Engineer: The target is ferredoxin, with this sequence: MSHENYQSIIETLHECMSTCNHCYDACLKEDNVKMMAQCIRLDRECADICAYLEQALGRGTPFVPELAQVCADICEACGTECKKHDHDHCQKCAEVCFKCAEECKKLAS
The starting binder is: SNSFFAFLPADLTEEELEEAEEEAEEILEDYFENGDYDNGYSSSFILKLLIFLAQLRAIKRIRAS

Predicted structure:
């Protein structure tokens, strides 16, 4: 399988990582940061697993289905949590996370 | 290949794999579900645990094939 078969998912993973990191930072700047704690936690974990999967795909990992499923699960959890919050950065993050979860599920199948 | 699994103990039985998977899932469930941001797990540990869980599941898939 060539690297080109992963191009679209790599771009999605990178966007998700970047969006989650931005949301993480924005949440820490909210007046009520305690209200954002679960969103902050999930943003961090989602960004990290997306970054890891991008690298793992580039290295030709033999664990693609399982890594993709774990990444999809975390992206879905992050999207679900962020959707609860009326901030623009949370709503954008939720949208990107759900898209990433969908793409990762295709890779896991 | 066999070298591919050198990261995990080569002799894990199916029962040991199931126990490790269940333990990892319990920790992750506790970390993510409770909404309590101070449950004692570091972010770096959680990432390693997610990767470990994927590896356990991959070993199970390969052994079953």
């Amino acid at each position: 399988m060539s690297h080109e078969n992963y191009q679209s998912i790599i771009e999605t993973l990178h966007e998700c990582m970047s969006t989650c990191n931005h949301c993480y930072d924005a949440c820490l700047k909210e007046d009520n940061v305690k209200m954002m704690a679960q969103c902050i936690r999930l943003d961090r974990e989602c960004a990290d697993i997306c970054a890891y999967l991008e690298q793992a795909l580039g290295r030709g990992t033999p664990f693609v289905p399982e890594l993709a499923q774990v990444c999809a699960d975390i992206c879905e959890a992050c999207g679900t949590e962020c959707k609860k919050h009326d901030h623009d950065h949370c709503q954008k993050c939720a949208e990107v996370c759900f898209k990433c979860a969908e793409e990762c599920k295709k890779l896991a199948s | 290949s066999n070298s591919f699994f050198a990261f995990l103990p080569a002799d894990l039985t199916e029962e040991e794999l199931e126990e490790a998977e269940e333990e990892a899932e319990e920790i992750l469930e506790d970390y993510f579900e409770n909404g309590d941001y101070d449950n004692g797990y570091s972010s770096s540990f959680i990432l390693k645990l997610l990767i470990f869980l994927a590896q356990l599941r991959a070993i199970k898939r390969i052994r079953a094939s």

Analyst: All structures and outcomes here come from computation, and none from measured binding.

Engineer: The first candidate has A10E and Q55E. Binder A10, in a loop, has no steady target contact, while Q55, in the second helix, rests on target F63. Would ordering it be expected to give me a better binder?

Analyst: Yes, a better one by prediction, so it becomes the working design. E55 still rests on target F63 and E10 makes no lasting contact, so the contacts leave the gain unexplained.

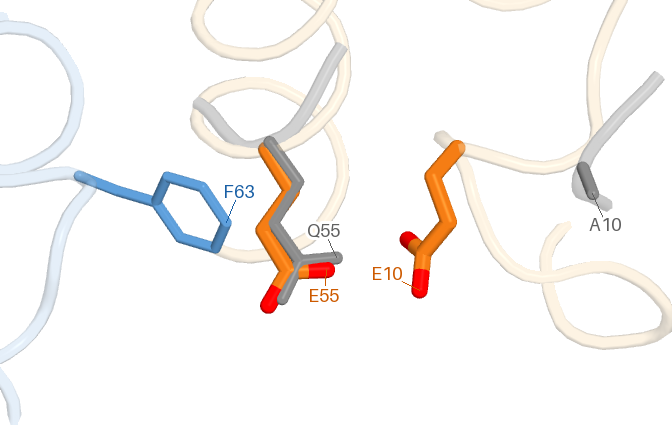
Q55E and A10E with target F63, showing old side chains in gray, new ones in orange and target residues in blue. These views use one predicted model apiece and draw its polar contacts as dashes; only those that persist from model to model count as bonds in the text.

Engineer: What's the effect of E19A, S44E and L47V? Binder E19 and S44 have no steady target contact, and L47, in the second helix, lies against target D48 and I49.

Analyst: Positive, as modelled, and all three carry forward. V47 adds target E45 to those contacts, E44 grazes target R44, and A19 stays clear. Binder F32 gains target A77 and Y37 gains target Q38 and L42, though binder Y31 and F32 lose backbone hydrogen bonds. The smaller valine may let the binder settle differently, but its share is not isolated.

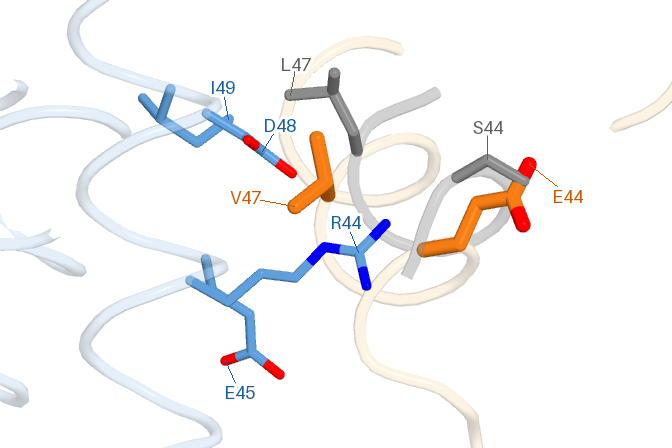
L47V and S44E with target R44, E45, D48 and I49.

Engineer: Binder F32, in the first helix, covers target D73, I74 and A77. I51 touches target I49 and Y52, and E55 now hydrogen-bonds to target Y52 beside F63. With F32H, I51Y and E55W, is predicted binding stronger or weaker?

Analyst: Much weaker, in the prediction, with no reliable placement of the binder. Two bulky rings may crowd the second helix's contact face, and histidine is more polar than phenylalanine.

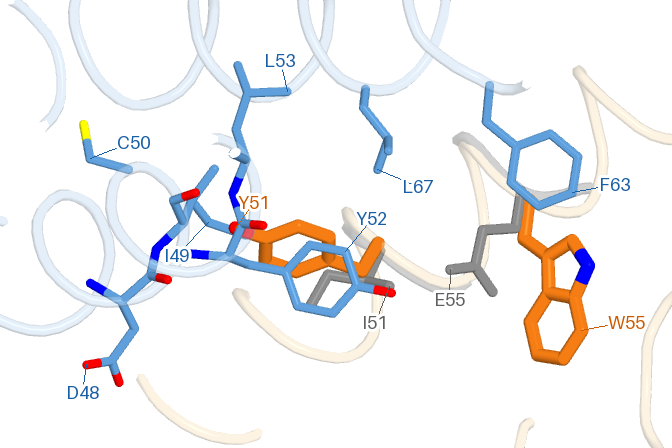
I51Y and E55W overlaid on the earlier pose, near target I49, Y52 and F63.

Engineer: Is Y41H with A58V and R61K predicted to be stronger, weaker or unchanged? Binder loop residue Y41 grazes target R41, and A58 sits against target F63 and E66. R61 touches target P65, hydrogen-bonds to the P62 backbone and salt-bridges E66.

Analyst: Predicted to be far weaker, and the pose is uncertain. Lysine keeps the charge but may not bridge both polar partners as arginine does.

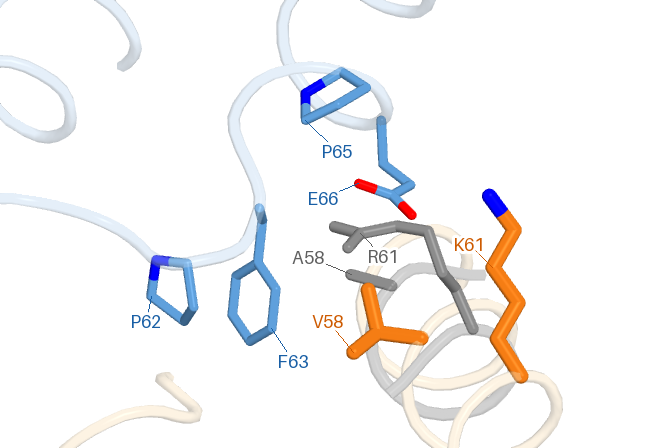
R61K and A58V with target P62, F63, P65 and E66.

Engineer: Would F32M, Y41E and V47L raise or lower predicted binding? They replace the binder's ring on target I74, its light touch on target R41 and its valine on target E45, D48 and I49.

Analyst: They are predicted to lower it sharply. M32 keeps target I74 and A77 and gains a backbone hydrogen bond to Q38, but E41 has no steady partner and L47 loses target E45. Binder Y37 also loses target Q38, R41 and L42, so a loosened loop may contribute.

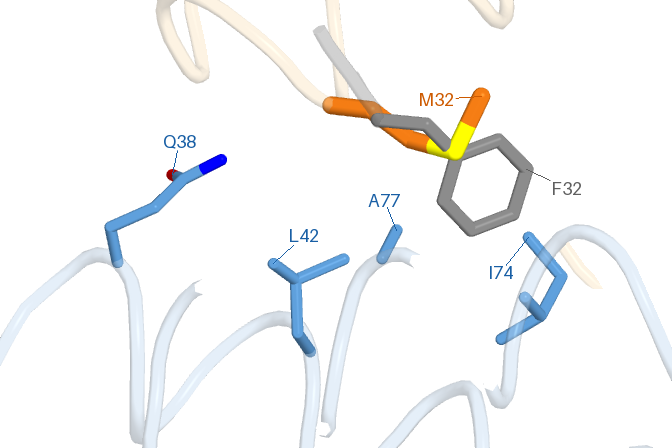
F32M with target Q38, L42, I74 and A77, the old binder overlaid on the new pose.

Engineer: Would you expect F32D and A58E to help, where the binder meets target D73, I74 and A77, and target F63 and E66?

Analyst: No, they are expected to hinder engagement badly, and no dependable pose emerges. Each puts a negative charge near a target acid, D73 or E66, so repulsion is plausible.

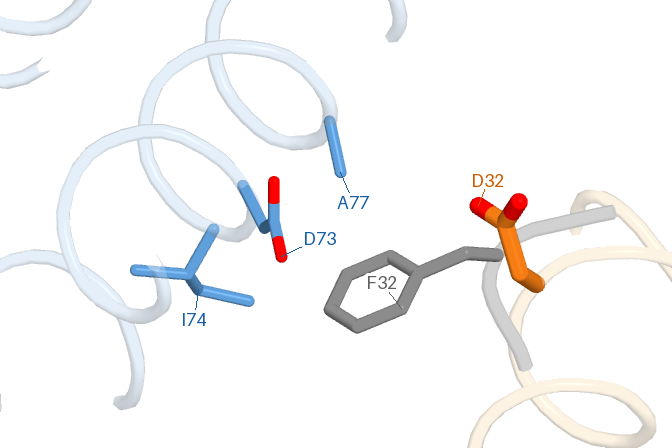
F32D overlaid on the earlier pose, near target D73, I74 and A77.

Engineer: Is F32L with A54S expected to give me a better binder? Besides the ring on target I74, this changes a second-helix alanine tucked against target E66, L67 and V70.

Analyst: No, a much worse one by prediction, without a trustworthy pose. Serine's hydroxyl may be poorly accommodated against leucine and valine, though F32L could also contribute.

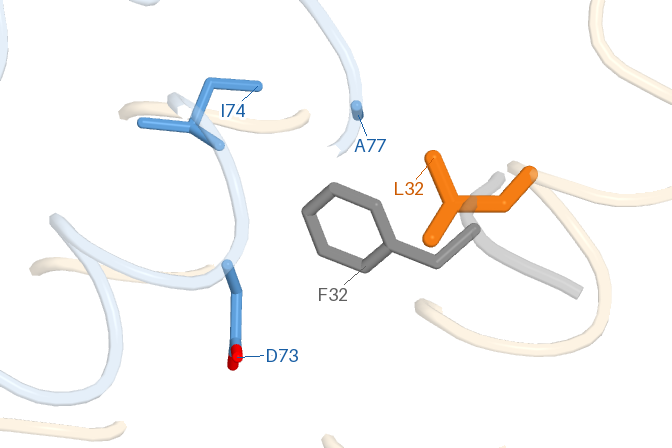
F32L overlaid on the earlier pose, near target D73, I74 and A77.

Engineer: What's the effect of F32N and A58Y, again at the binder's contacts around target I74 and F63?

Analyst: Strongly negative, as computed. N32 has no steady contact, while Y58 touches target P62, F63 and E66. Binder F4 and F5 gain contacts nearby, but binder E55 loses its hydrogen bond and R57 leaves target E66. The large ring may displace the helix.

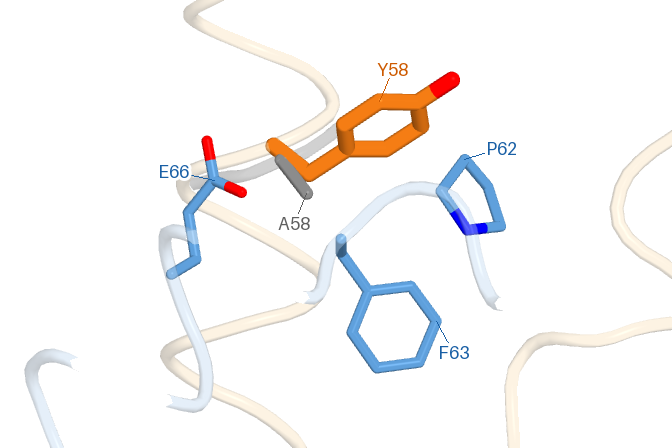
A58Y with target P62, F63 and E66.

Engineer: Y41I and I51D alter the binder's light contact with target R41 and its packing on target I49 and Y52. Stronger or weaker, as modelled?

Analyst: Far weaker, the prediction says, with the binding position unresolved. Aspartate would put a charge against a largely nonpolar surface, which is probably costly.

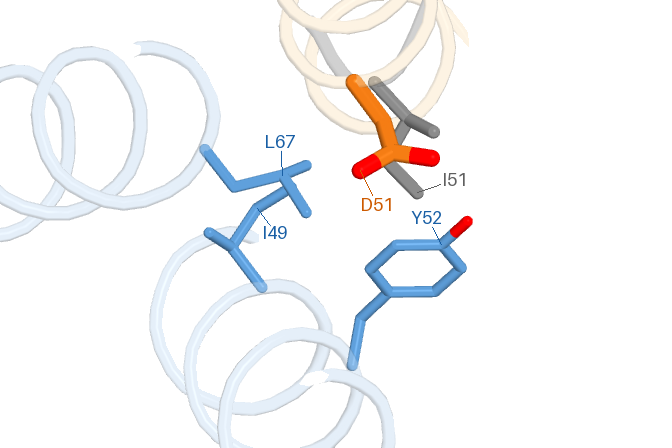
I51D overlaid on the earlier pose, near target I49, Y52 and L67.

Engineer: How would you sort S43A, E44D and E55T? Binder S43, in the second helix, hydrogen-bonds to target E45, E44 grazes target R44, and E55 meets target Y52 and F63.

Analyst: As a much weaker predicted binder. A43 touches target R44 and E45 but cannot supply the hydroxyl, D44 still grazes target R44, and T55 hardly reaches target F63. Binder V47 and L50 lose target I49, and I59 loses target F63, suggesting a looser fit along the helix.

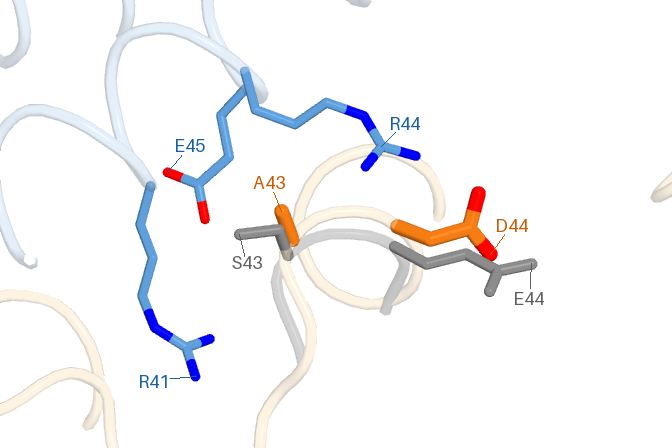
S43A and E44D with target R41, R44 and E45.

Engineer: Would G35Y and Y37F raise or lower predicted binding? In the binder's loop, G35 brushes target Q38, while Y37 lies on target Q38 and L42 and makes a backbone hydrogen bond to R41.

Analyst: Neither; binding is expected to stay about level, so the working design stands. Y35 takes over target Q38 and L42, adding a backbone hydrogen bond to Q38. F37 shifts to target A37 and keeps the bond to R41. One ring seems to stand in for another.

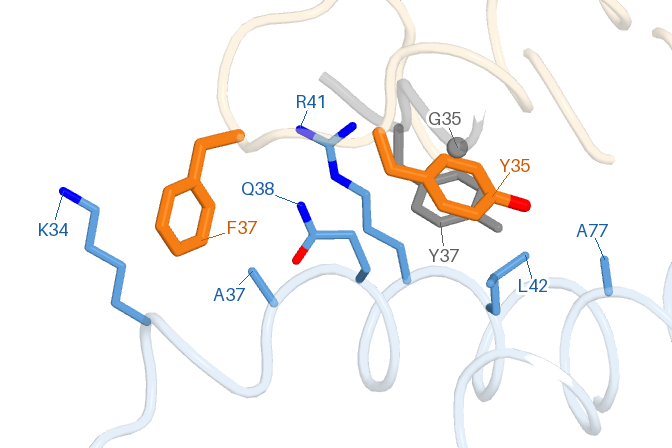
Y37F and G35Y with target A37, Q38, R41 and L42, the old binder overlaid on the new pose.

Engineer: Should L17F, I46L and V47Y help? Binder L17 has no steady target contact, I46 touches target E45, and V47 spans target E45, D48 and I49.

Analyst: No, they are predicted to hinder engagement greatly, and the binder cannot be placed with confidence. Tyrosine may be too large for the space valine occupies.

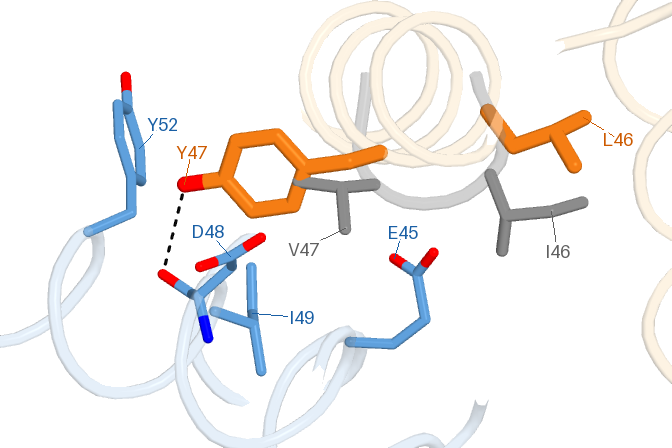
V47Y and I46L with target E45, D48, I49 and Y52.

Engineer: Would ordering E44P, I51L and E55M be expected to get me a better binder? The old residues meet target R44, I49 and Y52, and Y52 and F63, respectively.

Analyst: No, a far worse one is expected, with no convincing pose. Proline could disturb the second helix, and the other substitutions reshape its contact face.

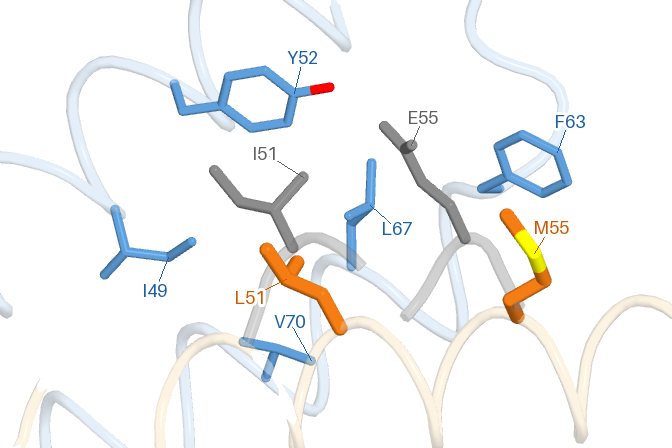
I51L and E55M with target I49, Y52, F63, L67 and V70.

Engineer: What's the effect of Y31F, Y41H and R57K? Binder Y31, in the first helix, packs against and hydrogen-bonds to target E45. Y41 grazes target R41, and R57 lies against target E66.

Analyst: Strongly negative in the model. F31 and K57 only brush their partners, H41 has none, and binder Y37 loses target Q38, L42 and its hydrogen bond to R41. Removing the hydroxyl that pairs with target E45 is one plausible cause.

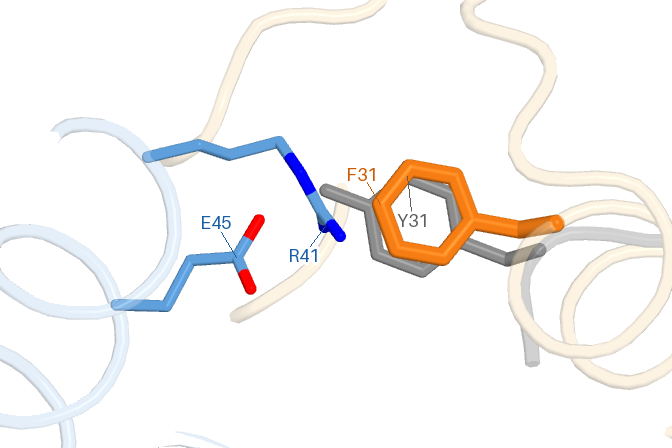
Y31F with target R41 and E45, the old binder overlaid on the new pose.

Engineer: With F32Y and E55L, changing the binder's ring on target I74 and its glutamate at target Y52 and F63, is computed binding stronger or weaker?

Analyst: Predicted to be much weaker, with no credible pose. Either the added hydroxyl or the nonpolar replacement for glutamate could be responsible.

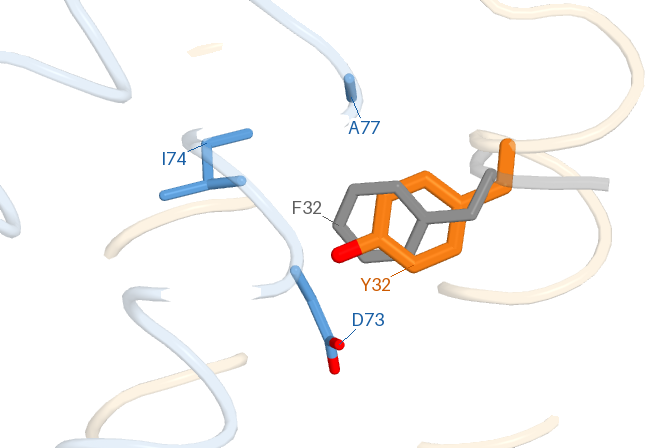
F32Y overlaid on the earlier pose, near target D73, I74 and A77.

Engineer: Which bin takes F32Y with A58G, which removes the binder's methyl against target F63 and E66?

Analyst: No real change in predicted binding, so the working design stays. Y32 has no steady contact and G58 only skims target F63 and E66. Binder Y31 trades packing on target E45 for R41, Y37 loses contacts, and E55 gains target L67. The F32 contacts therefore seem dispensable here. That casts suspicion on E55L in the previous candidate, unless glycine is compensating.

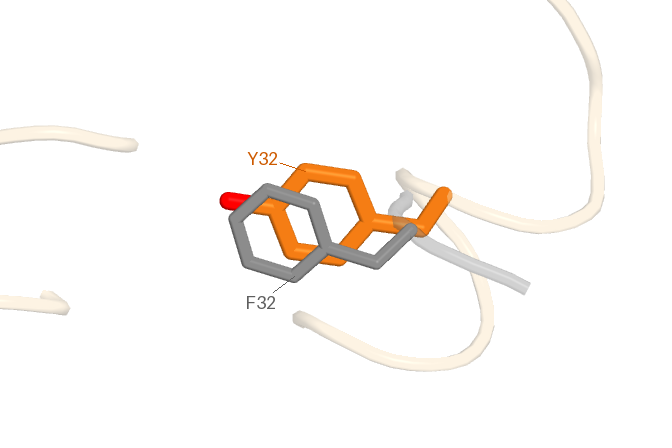
F32Y, with the old binder overlaid on the new pose and no target residue close enough to draw.

Engineer: Would S3D and D36E raise or lower predicted binding? Both are in binder loops, without steady target contact.

Analyst: They are expected to raise it, and both join the working design. Neither new residue makes steady contact, and binder E55 even loses its hydrogen bond to target Y52. The contacts do not account for the improvement.

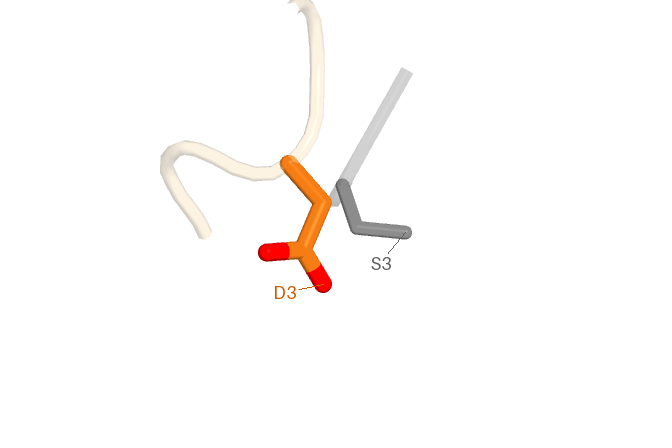
S3D, with no target residue close enough to draw.

Engineer: Which design is best overall?

Analyst: That one, which is predicted to bind far better than the start. It carries S3D, A10E, E19A, D36E, S44E, L47V and Q55E: SNDFFAFLPEDLTEEELEAAEEEAEEILEDYFENGEYDNGYSSEFIVKLLIFLAELRAIKRIRAS

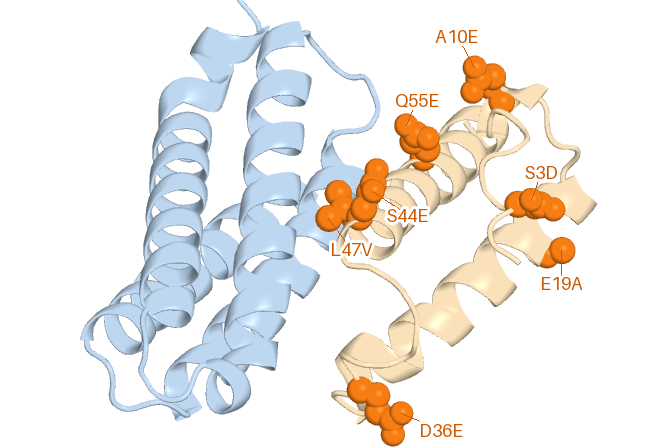
The final complex, with the target pale blue, the binder pale orange and side chains differing from the start as orange spheres.

Engineer: What does this target want from a binder?

Analyst: The predictions favor a helix with compact nonpolar side chains, binder V47, L50, I51, A54 and A58, against target I49, Y52, F63, L67, V70 and I74. Around these, they favor hydroxyls at binder 31 and 43 for target E45, arginine at 61 for target E66, and glutamate at 55 beside target F63, although its hydrogen bond seems optional. A loop aromatic at binder 35 or 37 suits target Q38 and L42. Phenylalanine at 32 covers target I74 and A77, with tyrosine tolerated alongside A58G.

They disfavor larger residues at binder 47 and 58, polar ones at 51 and 54, acids facing target D73 or E66, and replacing binder Y41 or E55. Every candidate combines substitutions, so each of these preferences is an inference.